# Shaping an antibody interface against thioredoxin

The target is a bacterial thioredoxin, a small protein that reduces disulfide bonds. The site spans its tryptophan-containing active-site motif and neighbouring loops, helices and strand residues.

Target sequence: MGALSVNSDNFDCEVLKCSKPVIVDFWASWCGPCMRLSPIIDEIADELSDKVKIVKVNTEENPSINTQYNVLSIPTLILFKNGKMIDSMIGVSSKKNISDWILSII

Starting antibody Fv: VH: QVQLVQSGAEVKKPGASVKVSCKASGYIFGDSALHWVRQAPGQGLEWMGRIPGSSGKTKYAPRLQDRVTMTRDTSTSTVYMELSSLRSEDTAVYYCARLSYDDEYEPTVWGQGTTVTVSS VL: DVVMTQSPLSLPVTLGQPASISCKSSQSYSEKIQKYLLNWFQQRPGQSPRRLIYKASNRASGVPDRFSGSGSGTDFTLKISRVEAEDVGVYYCMQLFIYSATFGQGTRLEIK

All structures and binding effects described here are predicted by computation; none is measured in a laboratory. H: and L: mark the antibody's heavy and light chains, unprefixed residues belong to the target, and numbering is sequential along each chain. Each variant is made from the parent, the best design so far, and compared with it.

## CDR-H3 and CDR-L1 beside charged target residues

In the starting design, H:Tyr105 rests against Pro33, Arg36 and Val92. Is complex formation favoured or disfavoured by H:Y105D?

Result: Favoured, by prediction, and this variant becomes the parent. The aspartate keeps the Pro33 contact and hydrogen-bonds to Arg36 through its own backbone. H:Asp31 and H:Ser32 gain backbone hydrogen bonds with Gly32 and Trp30, although some Trp30 packing and the salt bridge from H:Arg50 to Glu60 disappear. A smaller side chain may let CDR-H1 settle against the active site.

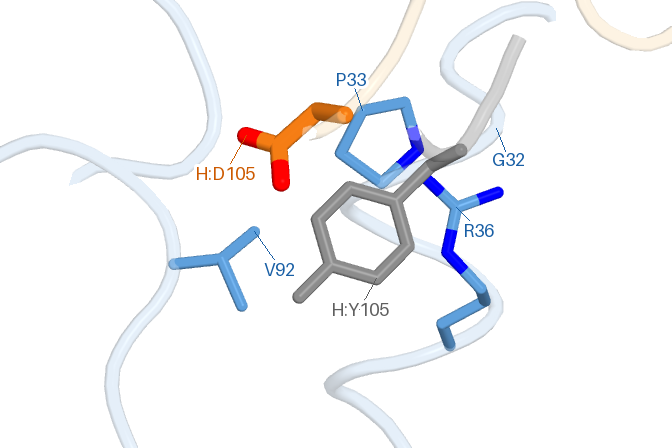
H:Y105D beside Gly32, Pro33, Arg36 and Val92, with the old side chain gray, the new one orange and target residues blue. Dashes in these pictures mark polar contacts in a single prediction; the text goes by what most predictions agree on, which may be fewer bonds.

L:Lys32 forms a salt bridge with Asp87, hydrogen-bonds to the Ser88 backbone and leans on Ile90. Would the L:K32Y variant bind more weakly than the parent, or more strongly?

Result: More weakly, the prediction suggests. Tyrosine stays against Ile90 and bonds to its backbone, but loses both of lysine's polar links. This acidic spot probably suits a flexible, positive side chain better.

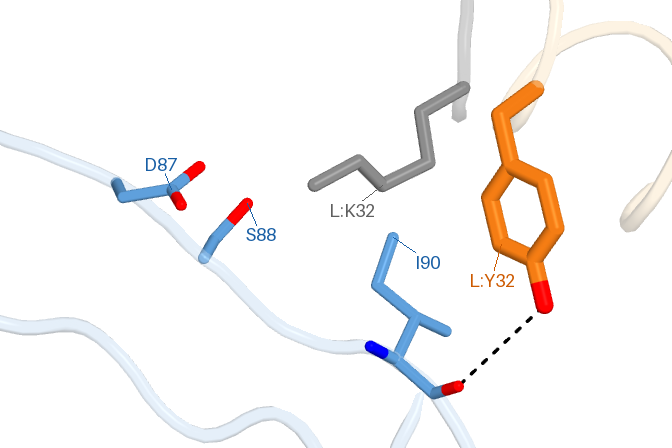
L:K32Y beside Asp87, Ser88 and Ile90.

## The heavy chain around Ser29, Glu60 and Pro33

H:Ser54 in CDR-H2 hydrogen-bonds to Ser29. Would H:S54I help or hurt the interaction?

Result: Neither, really, in the model, so serine stays. Isoleucine only grazes Ser29 and the CDR-H1 backbone bonds are lost, but H:Arg50 regains its salt bridge and H:Ala33 again meets Trp30. These changes may cancel.

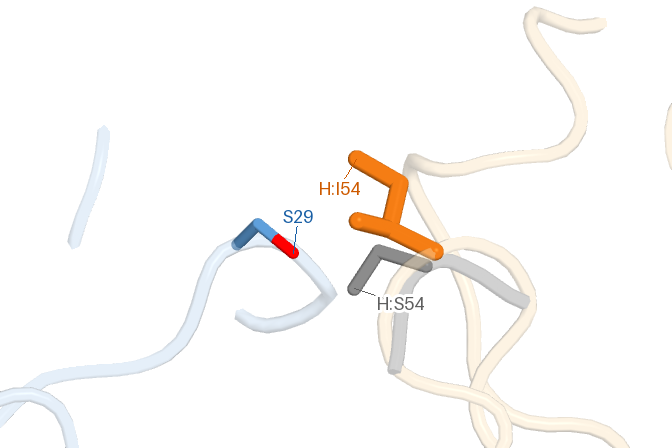
H:S54I beside Ser29, with the parent laid onto the variant's pose.

In the same loop, H:Lys57 makes only glancing contact with Glu60. What is H:K57R likely to do to binding?

Result: Likely nothing, as computed, and lysine stays. Arginine hydrogen-bonds to the Glu60 backbone and the H:Arg50 salt bridge returns, while the CDR-H1 backbone bonds go. With charge conserved, this looks like an even exchange.

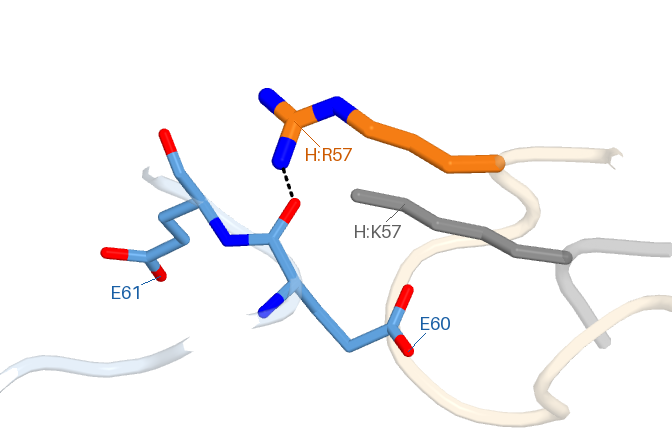
H:K57R beside Glu60 and Glu61.

H:Asp105 touches Pro33 and bonds through its backbone to Arg36. State whether H:D105W is favourable or unfavourable for binding.

Result: Unfavourable in the prediction, even though tryptophan lies against both Pro33 and Arg36. Aspartate outperforms both aromatic residues tried here, suggesting that small size, negative charge near Arg36, or both matter more than a broad ring.

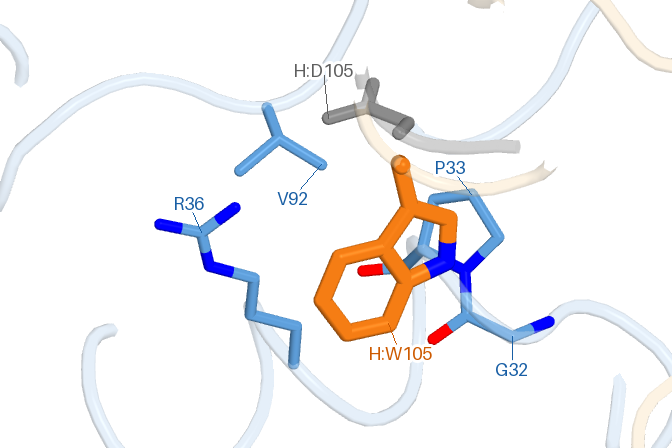
H:D105W beside Gly32, Pro33, Arg36 and Val92.

## Both chains at Glu60

The CDR-L3 residue L:Tyr99 hydrogen-bonds to Asn66 and the Thr59 backbone. Is complex formation favoured or disfavoured by L:Y99F?

Result: Favoured in the model, and L:Y99F joins H:Y105D in the parent. Without its hydroxyl, the ring gives up both bonds and rests on Glu60, while L:Ile98 gains contact with Val71 and Ser73. Those bonds may barely repay the cost of removing water from the hydroxyl, or may hold the loop away from a closer fit.

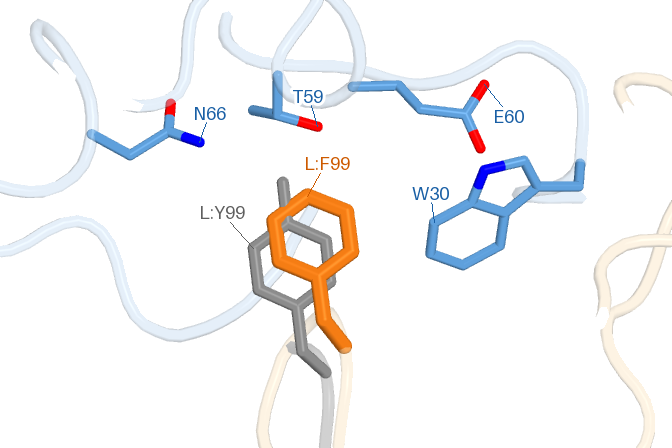
L:Y99F among Trp30, Thr59, Glu60 and Asn66.

H:Ser55 in CDR-H2 hydrogen-bonds to Glu60. Would the H:S55D variant bind more weakly than the parent, or more strongly?

Result: Probably neither; predicted binding is roughly equal, and serine stays. Aspartate puts a negative charge close to Glu60, but H:Arg50 forms a salt bridge with that glutamate, possibly offsetting the repulsion.

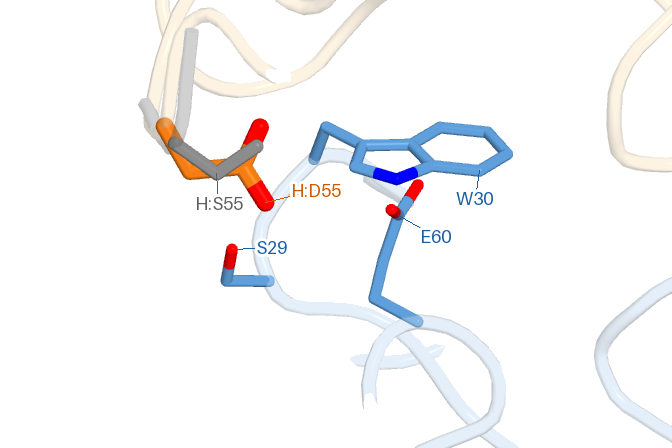
H:S55D beside Ser29, Trp30 and Glu60.

## The target loop from Val71 to Ile74

H:Tyr101 in CDR-H3 lies against Ser73. Would H:Y101T help or hurt the interaction?

Result: Hurt, by prediction. Threonine scarcely reaches Ser73, and a new salt bridge between H:Asp105 and Arg36 does not make up the difference. The side chain is probably too short to cover this surface.

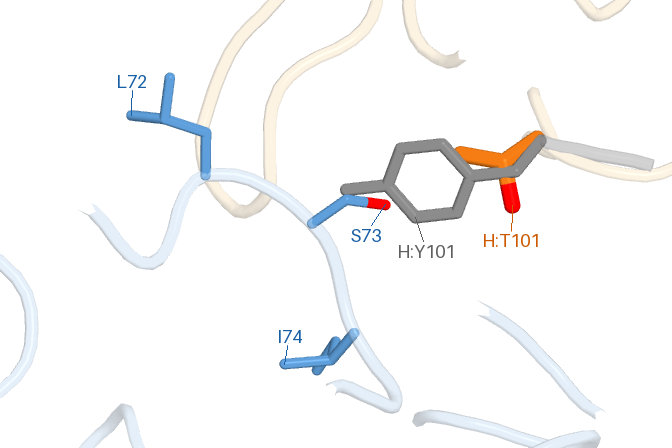
H:Y101T beside Leu72, Ser73 and Ile74.

The parent therefore still has H:Tyr101 against Ser73. What is H:Y101W likely to do to binding?

Result: Likely enhance it, as modelled, and the substitution is carried forward. Tryptophan covers both Ser73 and Ile74, with no contacts changing elsewhere. The order of threonine, tyrosine and tryptophan suggests that this position rewards reach and ring surface.

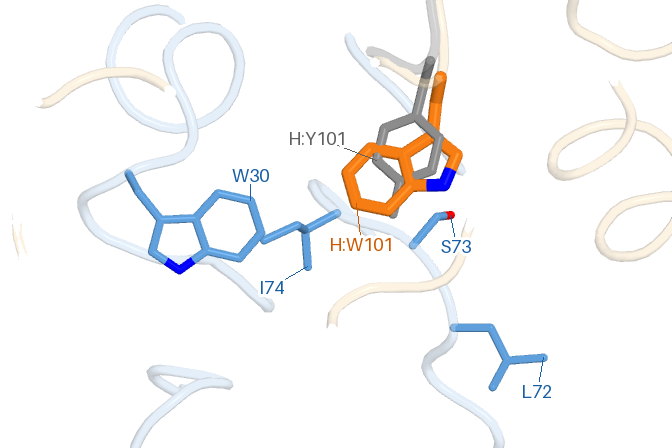
H:Y101W among Trp30, Leu72, Ser73 and Ile74.

L:Ile98 nestles among Trp30, Thr59, Val71, Leu72, Ser73 and Ile74, and shares a backbone hydrogen bond with Leu72. State whether L:I98L is favourable or unfavourable for binding.

Result: Neither; it looks neutral in the prediction, and isoleucine stays. Leucine preserves the backbone bond and trades Trp30 for Asn66, while other antibody residues close in on Trp30. Either aliphatic isomer seems to fill the space adequately.

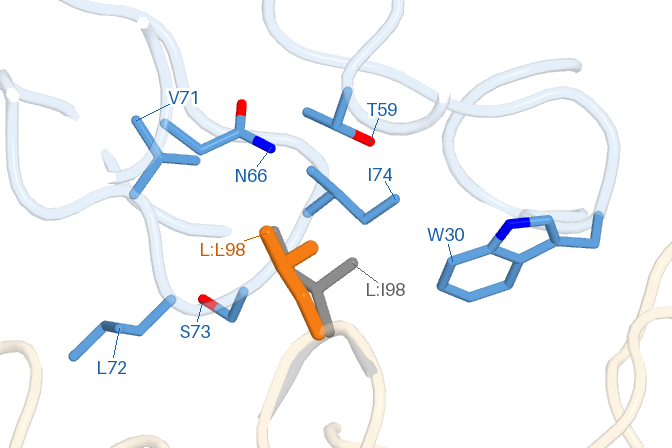
L:I98L among Trp30, Thr59, Asn66 and Val71 through Ile74.

L:Ile33 in CDR-L1 touches Leu72. Is complex formation favoured or disfavoured by L:I33Y?

Result: Neither; predicted formation is about the same, so the parent stands. Tyrosine contacts Val71, Leu72, Ser73 and Ile90 and hydrogen-bonds to Thr76 and the Leu72 backbone, while L:Tyr36 loses Gly91. The contacts do not explain why so much added interaction brings no gain.

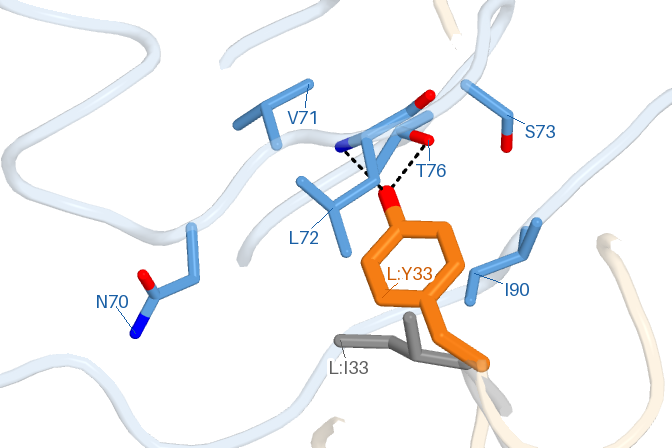
L:I33Y beside Asn70 through Ser73, Thr76 and Ile90.

## Around Trp30 and the active site

H:Ser32 in CDR-H1 pairs its backbone with that of Trp30. Would the H:S32K variant bind more weakly than the parent, or more strongly?

Result: Much more weakly, by prediction. Lysine only brushes Trp30 and Gly32, H:Asp31 lets go of Gly32, and H:Ser54 loses its bond to the Trp30 backbone. Earlier variants shed the CDR-H1 backbone bonds harmlessly, so lysine's length or charge probably causes further disruption.

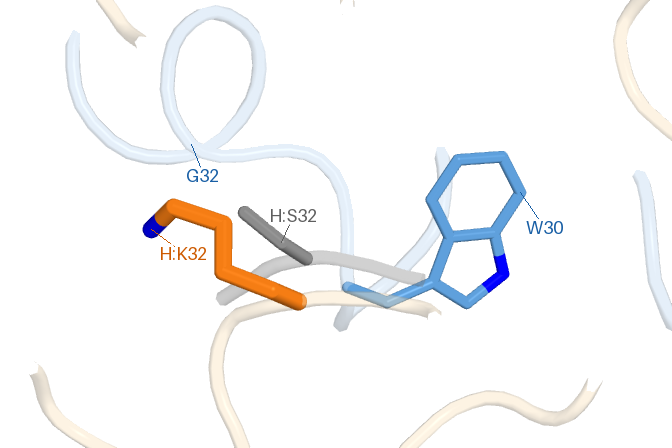
H:S32K beside Trp30 and Gly32.

H:Glu106 in CDR-H3 sits against Pro33. Would H:E106R help or hurt the interaction?

Result: Hurt, and badly, in the model. Arginine touches Gly32 and bonds to the backbones of Ser29 and Trp30, while H:Asp31 and H:Ser32 lose their hold on this stretch. The longer, oppositely charged side chain may displace CDR-H1 and impose a poorer fit.

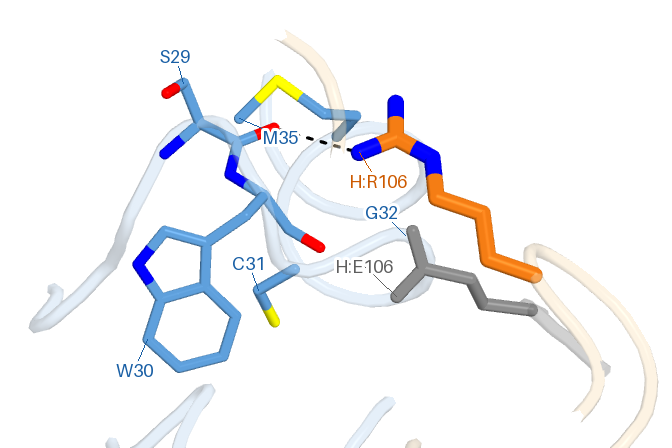
H:E106R beside Ser29 through Gly32 and Met35, with the parent laid onto the variant's pose.

L:Ile98 still sits between Trp30, Thr59 and the loop from Val71 to Ile74. What is L:I98W likely to do to binding?

Result: Likely diminish it sharply, as computed. The variant has no reliably predicted placement on the target, so its contacts are unknown. Since leucine is tolerated, tryptophan is plausibly too bulky for this space.

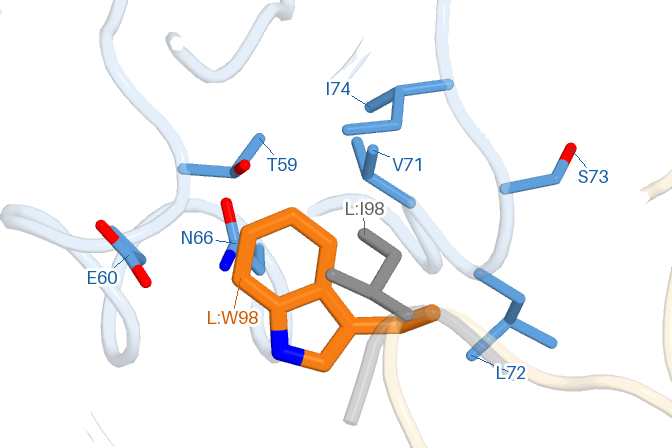
L:I98W laid onto the parent's pose, beside Thr59, Glu60, Asn66 and Val71 through Ile74.

In the current parent, H:Ser54 touches Ser29 and hydrogen-bonds to both that residue and the Trp30 backbone. State whether H:S54Y is favourable or unfavourable for binding.

Result: Strongly unfavourable, by prediction. Tyrosine touches Ser29 but makes neither bond, and L:Ile98 loses Ile74. Isoleucine is neutral here in an earlier parent, so the ring's bulk or the lost Trp30 bond is a likelier cause than the lost Ser29 bond alone.

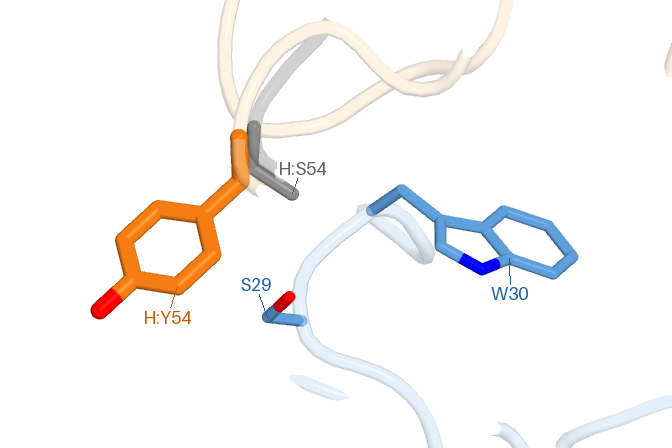
H:S54Y beside Ser29 and Trp30.

## The light chain around Leu72

L:Leu37 in CDR-L1 rests on Leu72. Is complex formation favoured or disfavoured by L:L37Y?

Result: Heavily disfavoured in the model. Tyrosine reaches Ser73 as well as Leu72, but L:Ile33 loses Leu72, L:Lys32 loses Ile90 and H:Ser54 loses its Trp30 bond. The larger ring may wedge the surfaces apart.

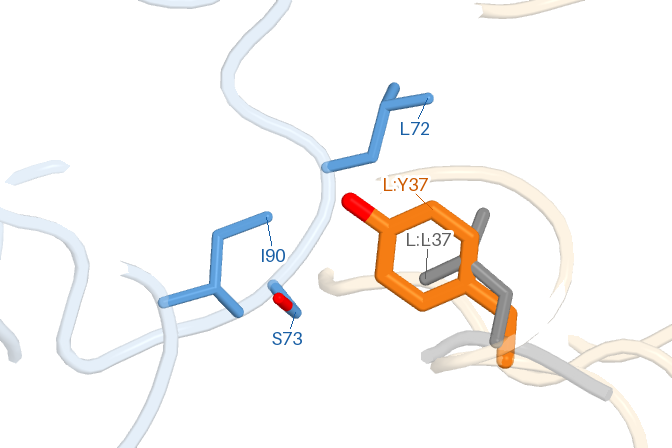
L:L37Y beside Leu72, Ser73 and Ile90.

L:Leu96 in CDR-L3 only just reaches Leu72. Would the L:L96T variant bind more weakly than the parent, or more strongly?

Result: Much more weakly, the prediction indicates. Threonine makes no lasting target contact, L:Phe97 leaves Leu72, and H:Trp101 leaves Ser73. Leucine may support the loops from behind, a role that a smaller, polar residue fills poorly.

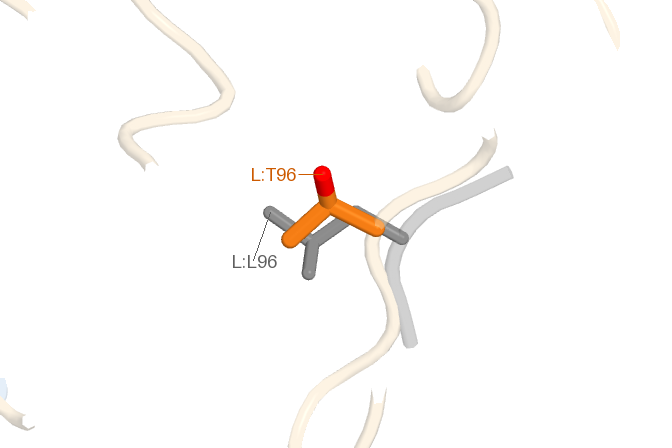
L:L96T, with no target residue close enough to be drawn.

## The whole interface

The best design combines H:Y105D/H:Y101W/L:Y99F. It is predicted to bind far better than the starting antibody, with a confidently modelled interface.

Final sequence: VH: QVQLVQSGAEVKKPGASVKVSCKASGYIFGDSALHWVRQAPGQGLEWMGRIPGSSGKTKYAPRLQDRVTMTRDTSTSTVYMELSSLRSEDTAVYYCARLSWDDEDEPTVWGQGTTVTVSS VL: DVVMTQSPLSLPVTLGQPASISCKSSQSYSEKIQKYLLNWFQQRPGQSPRRLIYKASNRASGVPDRFSGSGSGTDFTLKISRVEAEDVGVYYCMQLFIFSATFGQGTRLEIK

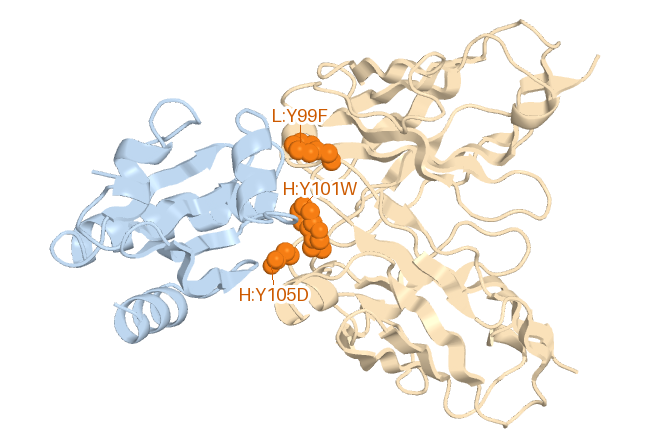
The final complex, with the target pale blue, the antibody pale orange and the side chains of H:Y105D/H:Y101W/L:Y99F as orange spheres.

The predictions favour closely fitted hydrophobic cover over the loop from Val71 to Ile74: a broad ring at H:Trp101, isoleucine or leucine at L:Ile98, and the retention of L:Leu37 and L:Leu96. Beside Glu60 they prefer L:Phe99 to tyrosine, and opposite Asp87 they prefer positive L:Lys32.

At the active site, they favour small polar residues, H:Ser32 and H:Ser54, together with acidic H:Asp105 and H:Glu106. They disfavour long positive side chains in place of H:Ser32 or H:Glu106, and large rings in place of H:Ser54, H:Asp105, L:Lys32, L:Leu37 or L:Ile98, even where the new side chain gains contacts of its own.